Substitutions in a minibinder against a Bacteroidota copper chaperone

A lone tyrosine near the C-terminus stood out in the site on the target, a copper chaperone from Bacteroidota, alongside strands and acidic loops. The binder was a 79-residue, three-helix miniprotein. All structures and binding effects were computed and await experimental confirmation.

Target sequence: MIEVFKTNVHDRFIADVILTRLNESLPGCIMNFDLSDCDRILRICSADELNHEAVKDILTGYGYTIEILEDIPAAYIRPLAVS

Starting binder: HRRAEKLKRIRILAYKFIGMLDPKRPIRASDEEVAMFAEYVRRFFAKHKIELSEALMGRALSIFRRIHSRVMRDLRARQ

Predicted complex (target, then binder):
Amino acid sequence: MIEVFKTNVHDRFIADVILTRLNESLPGCIMNFDLSDCDRILRICSADELNHEAVKDILTGYGYTIEILEDIPAAYIRPLAVS
Amino acid sequence: HRRAEKLKRIRILAYKFIGMLDPKRPIRASDEEVAMFAEYVRRFFAKHKIELSEALMGRALSIFRRIHSRVMRDLRARQ
């Protein structure tokens, strides 16, 4: 599976430190930061279901924010039009 | 806001599509990969009944090429 996260990480050195910690916690995952993206993307490719809480705990432990980006934002799936 | 949300969607699709590729592929996206991404975007927009103009598709392919290069370059730097 592939998960895409928005972060506020902007320093490549810090991003590399976080990736090292993530690799220790999530062995076998392929991941990278795209700091040139306006959302400072963290991309994680895993063969299995990803423990989102572990990822969030690691980033917030370094003092950064993180949020999963959905394929379809909830704003486009408005329940108001469905009874 | 509708165009901006479509563009954000396209960026997310690009990151997900690239995650399905071999991380050791060349940094520059091949014409075949670009065509596969175009079909991926068409299928997604059609499935969710979201309008996709030719202009927006052109922008999507440019976005994909840029993101593909950035991701593959970053993965190689980590070796």

Each mutant was built from and compared with the working design, the best binder up to that point. All substitutions were in the binder.

Introducing Glu5Ile, Arg11Ile and Arg78Phe lowered predicted binding sharply. In helix 1, Glu5 had rested on target Tyr76 and Arg11 had formed salt bridges with target Asp37 and Asp39; in helix 3, Arg78 had met target Leu19. No reliable complex emerged, possibly because the charge pairing was lost.

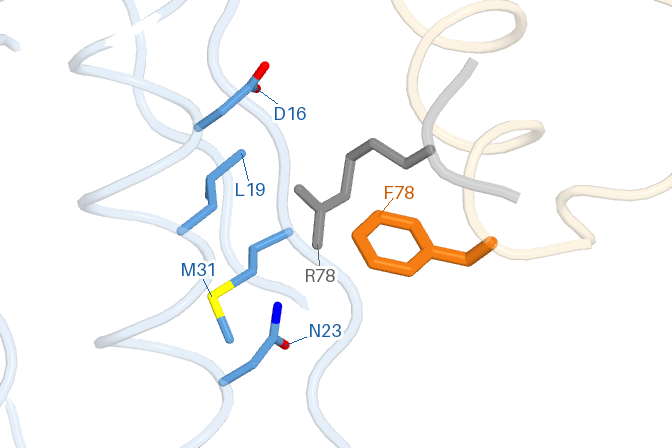
Arg78Phe is overlaid on the earlier pose, with the old side chain gray, the new one orange and target Asp16, Leu19, Asn23 and Met31 blue. Only one of the repeated predictions is pictured each time, with dashes for its possible hydrogen bonds; the text follows the consensus of the predictions, so the two can differ.

The binder was changed by Lys16Trp, Gly19Val and His48Tyr, and predicted binding was severely impaired. Lys16 in helix 1 had paired with target Asp71, loop residue Gly19 had grazed target Arg43, and His48 in helix 2 had contacted target Ile72. Added bulk may explain why the mutant could not be placed confidently.

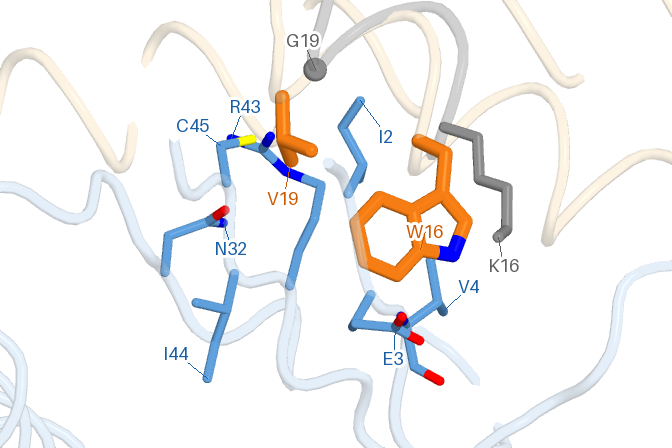
Lys16Trp and Gly19Val are overlaid near target Ile2, Val4 and Arg43.

Put simply, Arg11Leu with Tyr15Asn was predicted to make the binder stick far less tightly. Tyr15 in helix 1 had lain against target Val4, Ile41 and Arg43 while hydrogen-bonding to Asp34 and Asp37. Losing both its ring and the neighbouring Arg11 charge plausibly accounted for the unresolved binding mode.

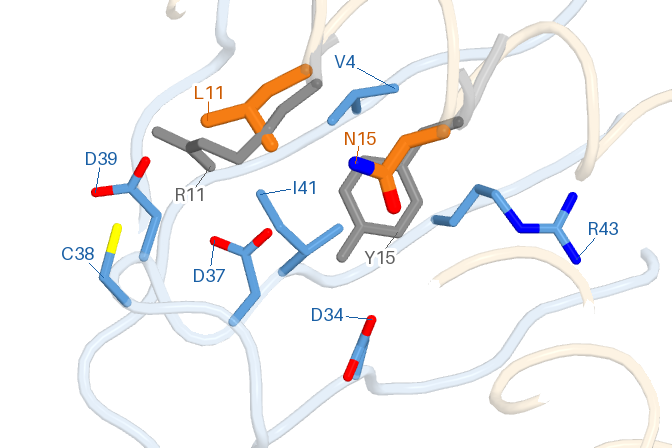
Tyr15Asn and Arg11Leu are overlaid near target Asp34, Asp37 and Asp39.

Introducing Asp74Glu and Arg78Gln in helix 3 raised predicted binding. Asp74 had scarcely reached the target, whereas the longer Glu74 formed a salt bridge with target Arg12 and leaned on Asn32. Gln78 exchanged contact with target Leu19 for a hydrogen bond to the Met31 backbone. Either could have helped, and both were carried forward.

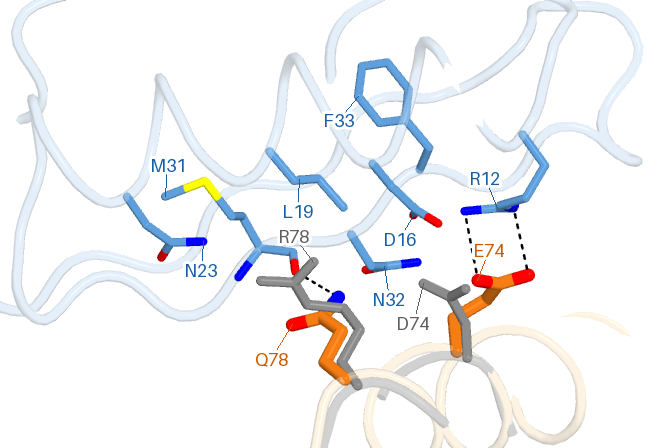
Asp74Glu and Arg78Gln are shown with target Arg12, Met31 and Asn32.

The binder was changed by Arg9Val and Ile12Arg in helix 1, with a large predicted loss of binding. Arg9 had hydrogen-bonded to the backbone of target Glu70 and Asp71, and Ile12 had sat against target Leu69 and Glu70. No dependable pose remained, perhaps because arginine fitted poorly beside the leucine.

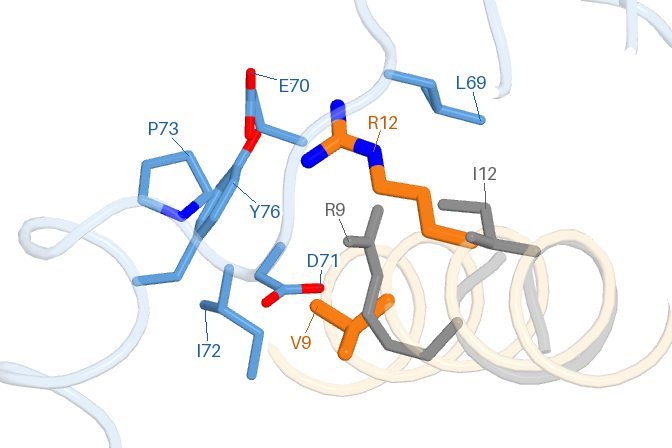
Ile12Arg and Arg9Val are shown with target Leu69, Glu70 and Pro73.

Arg11Tyr with Gln78Tyr was predicted to make the binder stick much less tightly. Arg11 had paired with target Asp37 and Asp39, and Gln78 had bonded to the target Met31 backbone. Tyrosine cannot supply those salt bridges, a possible reason the complex became uncertain.

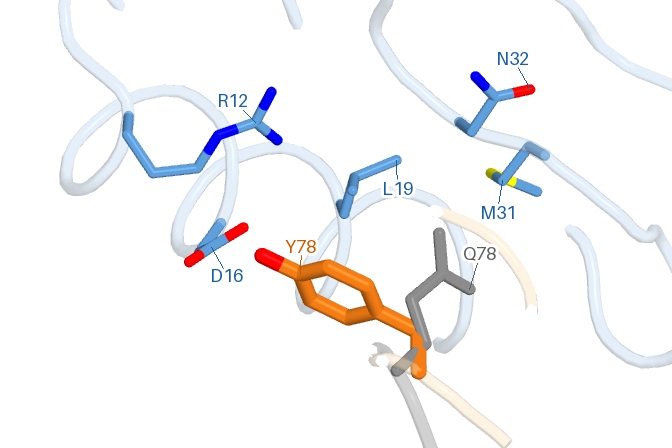
Gln78Tyr is overlaid near target Leu19 and Met31.

Introducing Glu5Met, Lys16Leu and His48Val lowered predicted binding. Position 16 switched from target Asp71 to Ile2, Val48 lost target Ile72, and Met5 found no stable partner. New contacts, from binder Ile12 to target Ile72 and binder Phe44 to target Tyr76, apparently did not compensate.

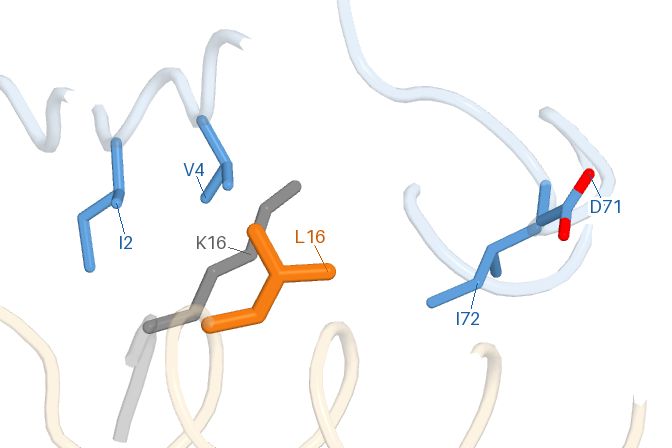
Lys16Leu is shown with target Ile2, Val4 and Asp71.

The binder was changed by Glu74Tyr and Gln78Phe, which impaired predicted binding. Tyr74 reached target Arg12 and Asn32 but made no salt bridge, while Phe78 lost the bond to target Met31 and only brushed Asp16. This patch seemed to prefer polar partners to rings.

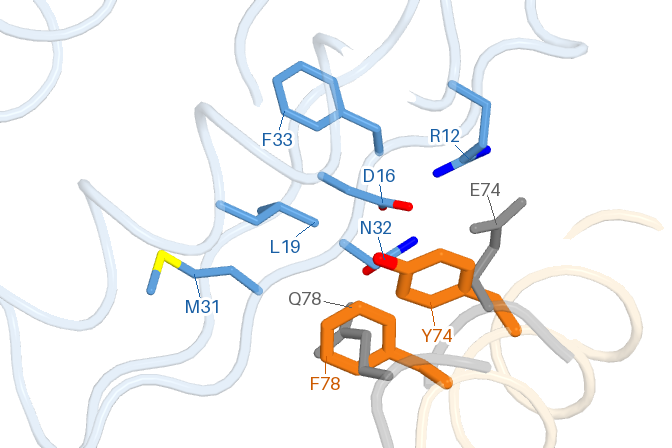
Glu74Tyr and Gln78Phe are shown with target Arg12, Asp16 and Met31.

In short, Arg70His with Gln78Trp loosened predicted binding. His70 in helix 3 traded a salt bridge with target Asp34 for a hydrogen bond to the Phe33 backbone. Trp78 rested on target Leu19 instead of bonding to Met31. Together, the new contacts appeared to be worth less than the old.

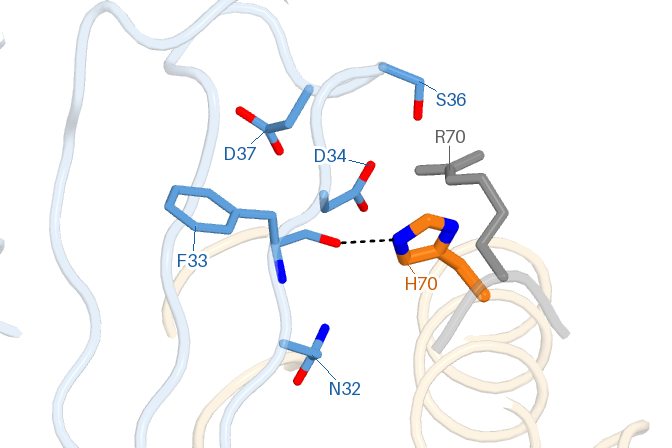
Arg70His is shown with target Phe33, Asp34 and Ser36.

Introducing Lys8Ile, Ile12Val and Pro23Trp reduced predicted binding. Position 8 in helix 1 lost its faint contact with target Asp39 and Leu69. The smaller Val12 kept target Leu69 but exchanged Glu70 for Val4, and loop residue Trp23 met target Ile30 as proline had. These modest shifts identified no single cause.

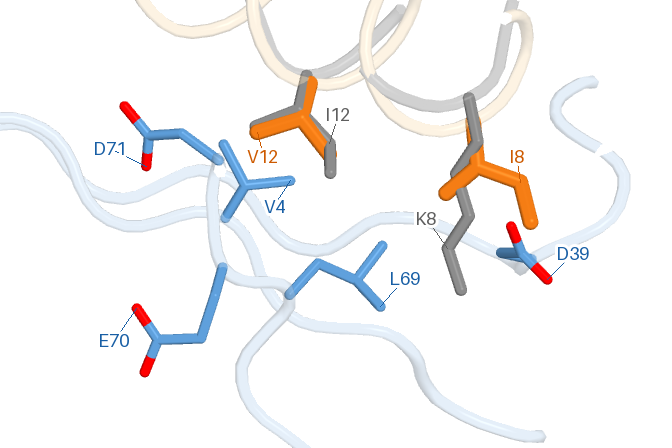
Ile12Val and Lys8Ile are shown with target Val4, Asp39 and Leu69.

The binder was changed by Lys8Arg and Phe44Glu, with essentially no net effect on predicted binding. Arg8 only skimmed target Leu69, and Glu44 in helix 2 kept target Ile72 while losing Asp71. The ring seemed dispensable in this pairing, but neither substitution was retained.

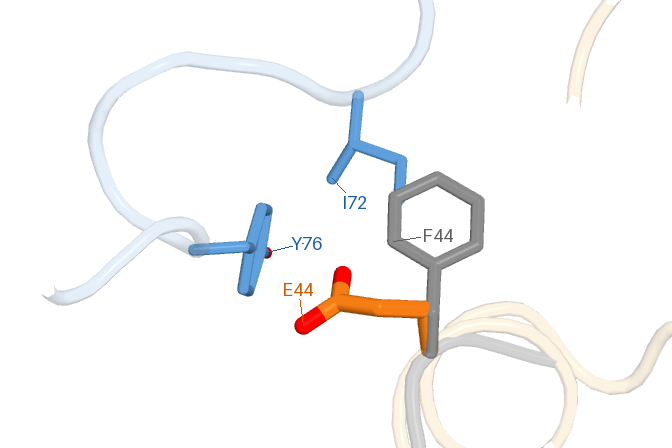
Phe44Glu is shown near target Ile72 and Tyr76, with the old binder overlaid on the new pose.

Put simply, Arg9Val alone was predicted to make the binder stick more tightly. Valine gave up the hydrogen bonds to the target Glu70 and Asp71 backbone but stayed against Pro73, whose ring may suit a compact nonpolar neighbour. It joined the working design, and the result implicated Ile12Arg in the earlier paired loss.

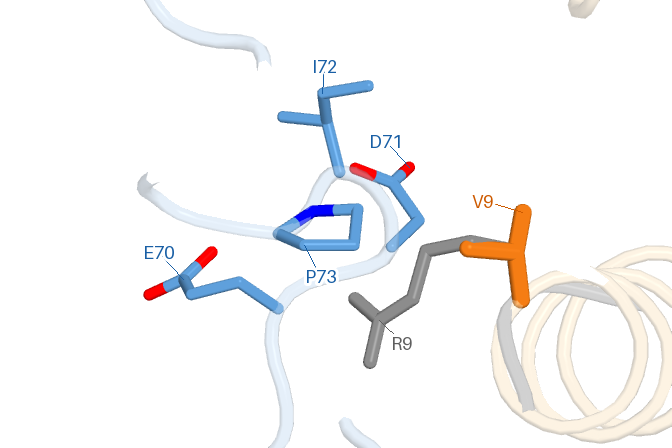
Arg9Val is shown with target Glu70, Asp71 and Pro73.

Introducing Lys6Tyr, Leu13Tyr and Arg70Lys greatly lowered predicted binding. Neither helix 1 tyrosine engaged the target steadily, and Lys70 kept the salt bridge to target Asp34 but lost Ser36. Binder Ile12 also parted from target Glu70 and Asp71 as contacts formed elsewhere, suggesting a shifted fit.

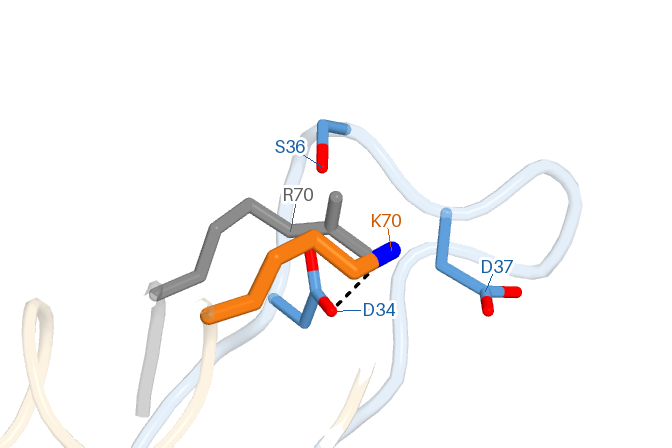
Arg70Lys is shown with target Asp34, Ser36 and Asp37.

The binder was changed by Lys8Tyr, Arg11Gly and Phe44Leu, and a steep fall in predicted binding followed. Lys8 had been marginal, and Phe44 had contacted target Asp71 and Ile72. Glycine removed the charge facing target Asp37 and Asp39 and may have weakened helix 1. No credible placement was found.

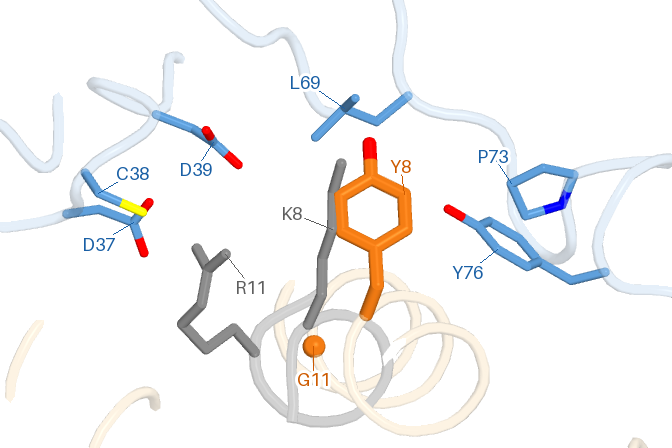
Lys8Tyr and Arg11Gly are shown with target Asp37, Asp39 and Leu69.

Together, Glu5Asp, Met36Arg and Gly58Ala tightened predicted binding. Asp5 settled against target Tyr76, which Glu5 had only grazed. Arg36 in helix 2 and Ala58 in helix 3 made no lasting target contact, although alanine may have steadied its helix. Binder Tyr15 gained a backbone hydrogen bond with target Arg43, and binder Lys8 and Lys16 reached target Leu69 and Ile2, respectively. All three substitutions were kept, their separate contributions unresolved.

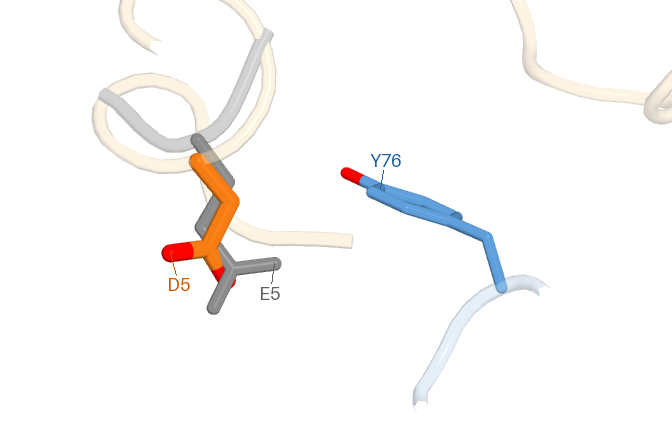
Glu5Asp is shown with target Tyr76.

Introducing Tyr15Asp lowered predicted binding drastically. It removed the ring lying against target Val4, Ile41 and Arg43, and put a negative charge where tyrosine had hydrogen-bonded to target Asp34 and Asp37. Lost packing and repulsion probably both contributed to the lack of a reliable pose.

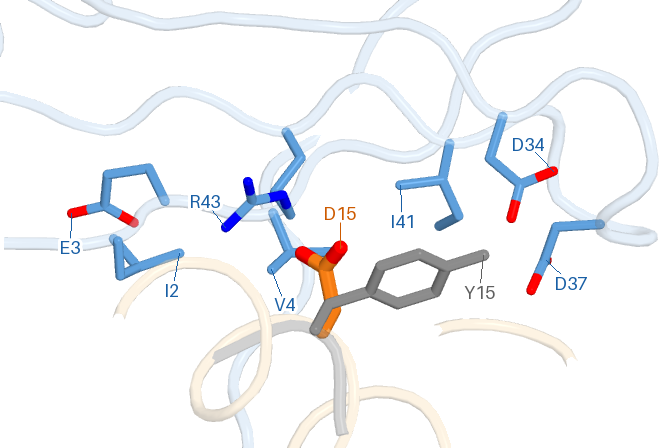
Tyr15Asp is overlaid near target Asp34, Asp37, Ile41 and Arg43.

The binder was changed by Arg2Ile, Arg11Met and Lys16Asn, and predicted binding suffered heavily. Arg2, in the N-terminal loop, had hardly met target Tyr76, but Arg11 had paired with target Asp37 and Asp39, and Lys16 had lain along target Ile2, Val4 and Asp71. Removing positive charge opposite acidic loops may have left the complex undefined.

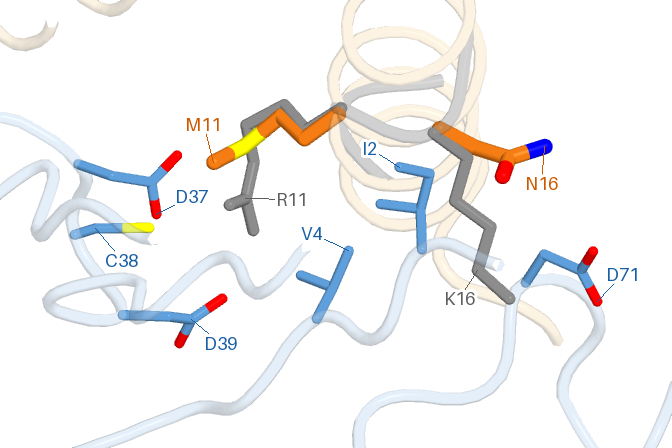
Lys16Asn and Arg11Met are overlaid near target Asp37, Asp39 and Asp71.

Put simply, Ile12Leu was predicted to make the binder stick far less tightly. Leucine kept target Leu69 and Asp71 but, like valine earlier, exchanged Glu70 for Val4, while binder Lys8 lost target Leu69. Isoleucine's exact shape may matter, although the contacts did not explain so large an effect.

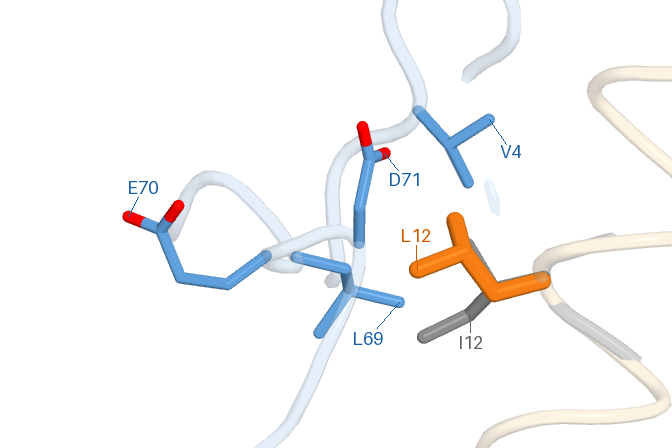
Ile12Leu is shown with target Val4, Leu69, Glu70 and Asp71.

Introducing Val9Phe, Glu39Gln and Leu75Ala strongly reduced predicted binding. Phe9 spread from target Pro73 onto Ile72 and Tyr76, while binder position 39 in helix 2 stayed out of steady contact. Ala75 in helix 3 lost target Asn32, and binder Lys8 and Lys16 lost target Leu69 and Asp71, respectively. The ring may have displaced helix 1, or the alanine may have left a gap.

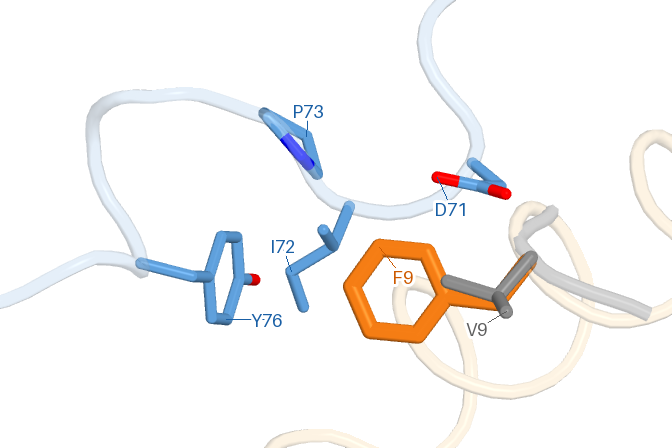
Val9Phe is shown with target Ile72, Pro73 and Tyr76.

The best design overall carried Glu5Asp, Arg9Val, Met36Arg, Gly58Ala, Asp74Glu and Arg78Gln. It was predicted to bind far better than the starting binder, with a confidently modelled interface.

Final binder: HRRADKLKVIRILAYKFIGMLDPKRPIRASDEEVARFAEYVRRFFAKHKIELSEALMARALSIFRRIHSRVMRELRAQQ

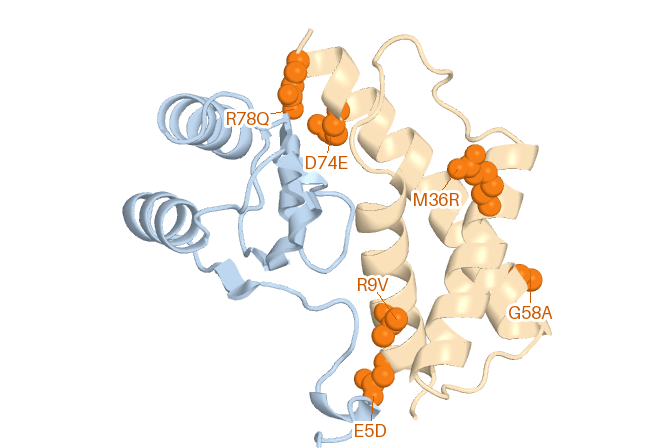
The final complex is shown with the target pale blue, the binder pale orange and the side chains that differ from the start as orange spheres.

The predictions favored an interface built on binder helix 1. Single substitutions supported tyrosine at 15, combining packing on the target's strands with hydrogen bonds to Asp34 and Asp37; isoleucine at 12, against target Leu69 to Asp71; and compact valine at 9, against target Pro73. Grouped substitutions pointed less directly to arginine at 11, facing target Asp37 and Asp39, and lysine at 16, beside target Asp71.

On helix 3, also from grouped substitutions, the predictions favored Arg70 and Glu74 as charge partners for target Asp34 and Arg12, Leu75 against target Asn32, and Gln78 bonding to the target Met31 backbone. They argued against aspartate at binder position 15 and even a conservative change at 12 and, more tentatively, against removing the positive charges at 11 and 16 or placing aromatic rings at 78.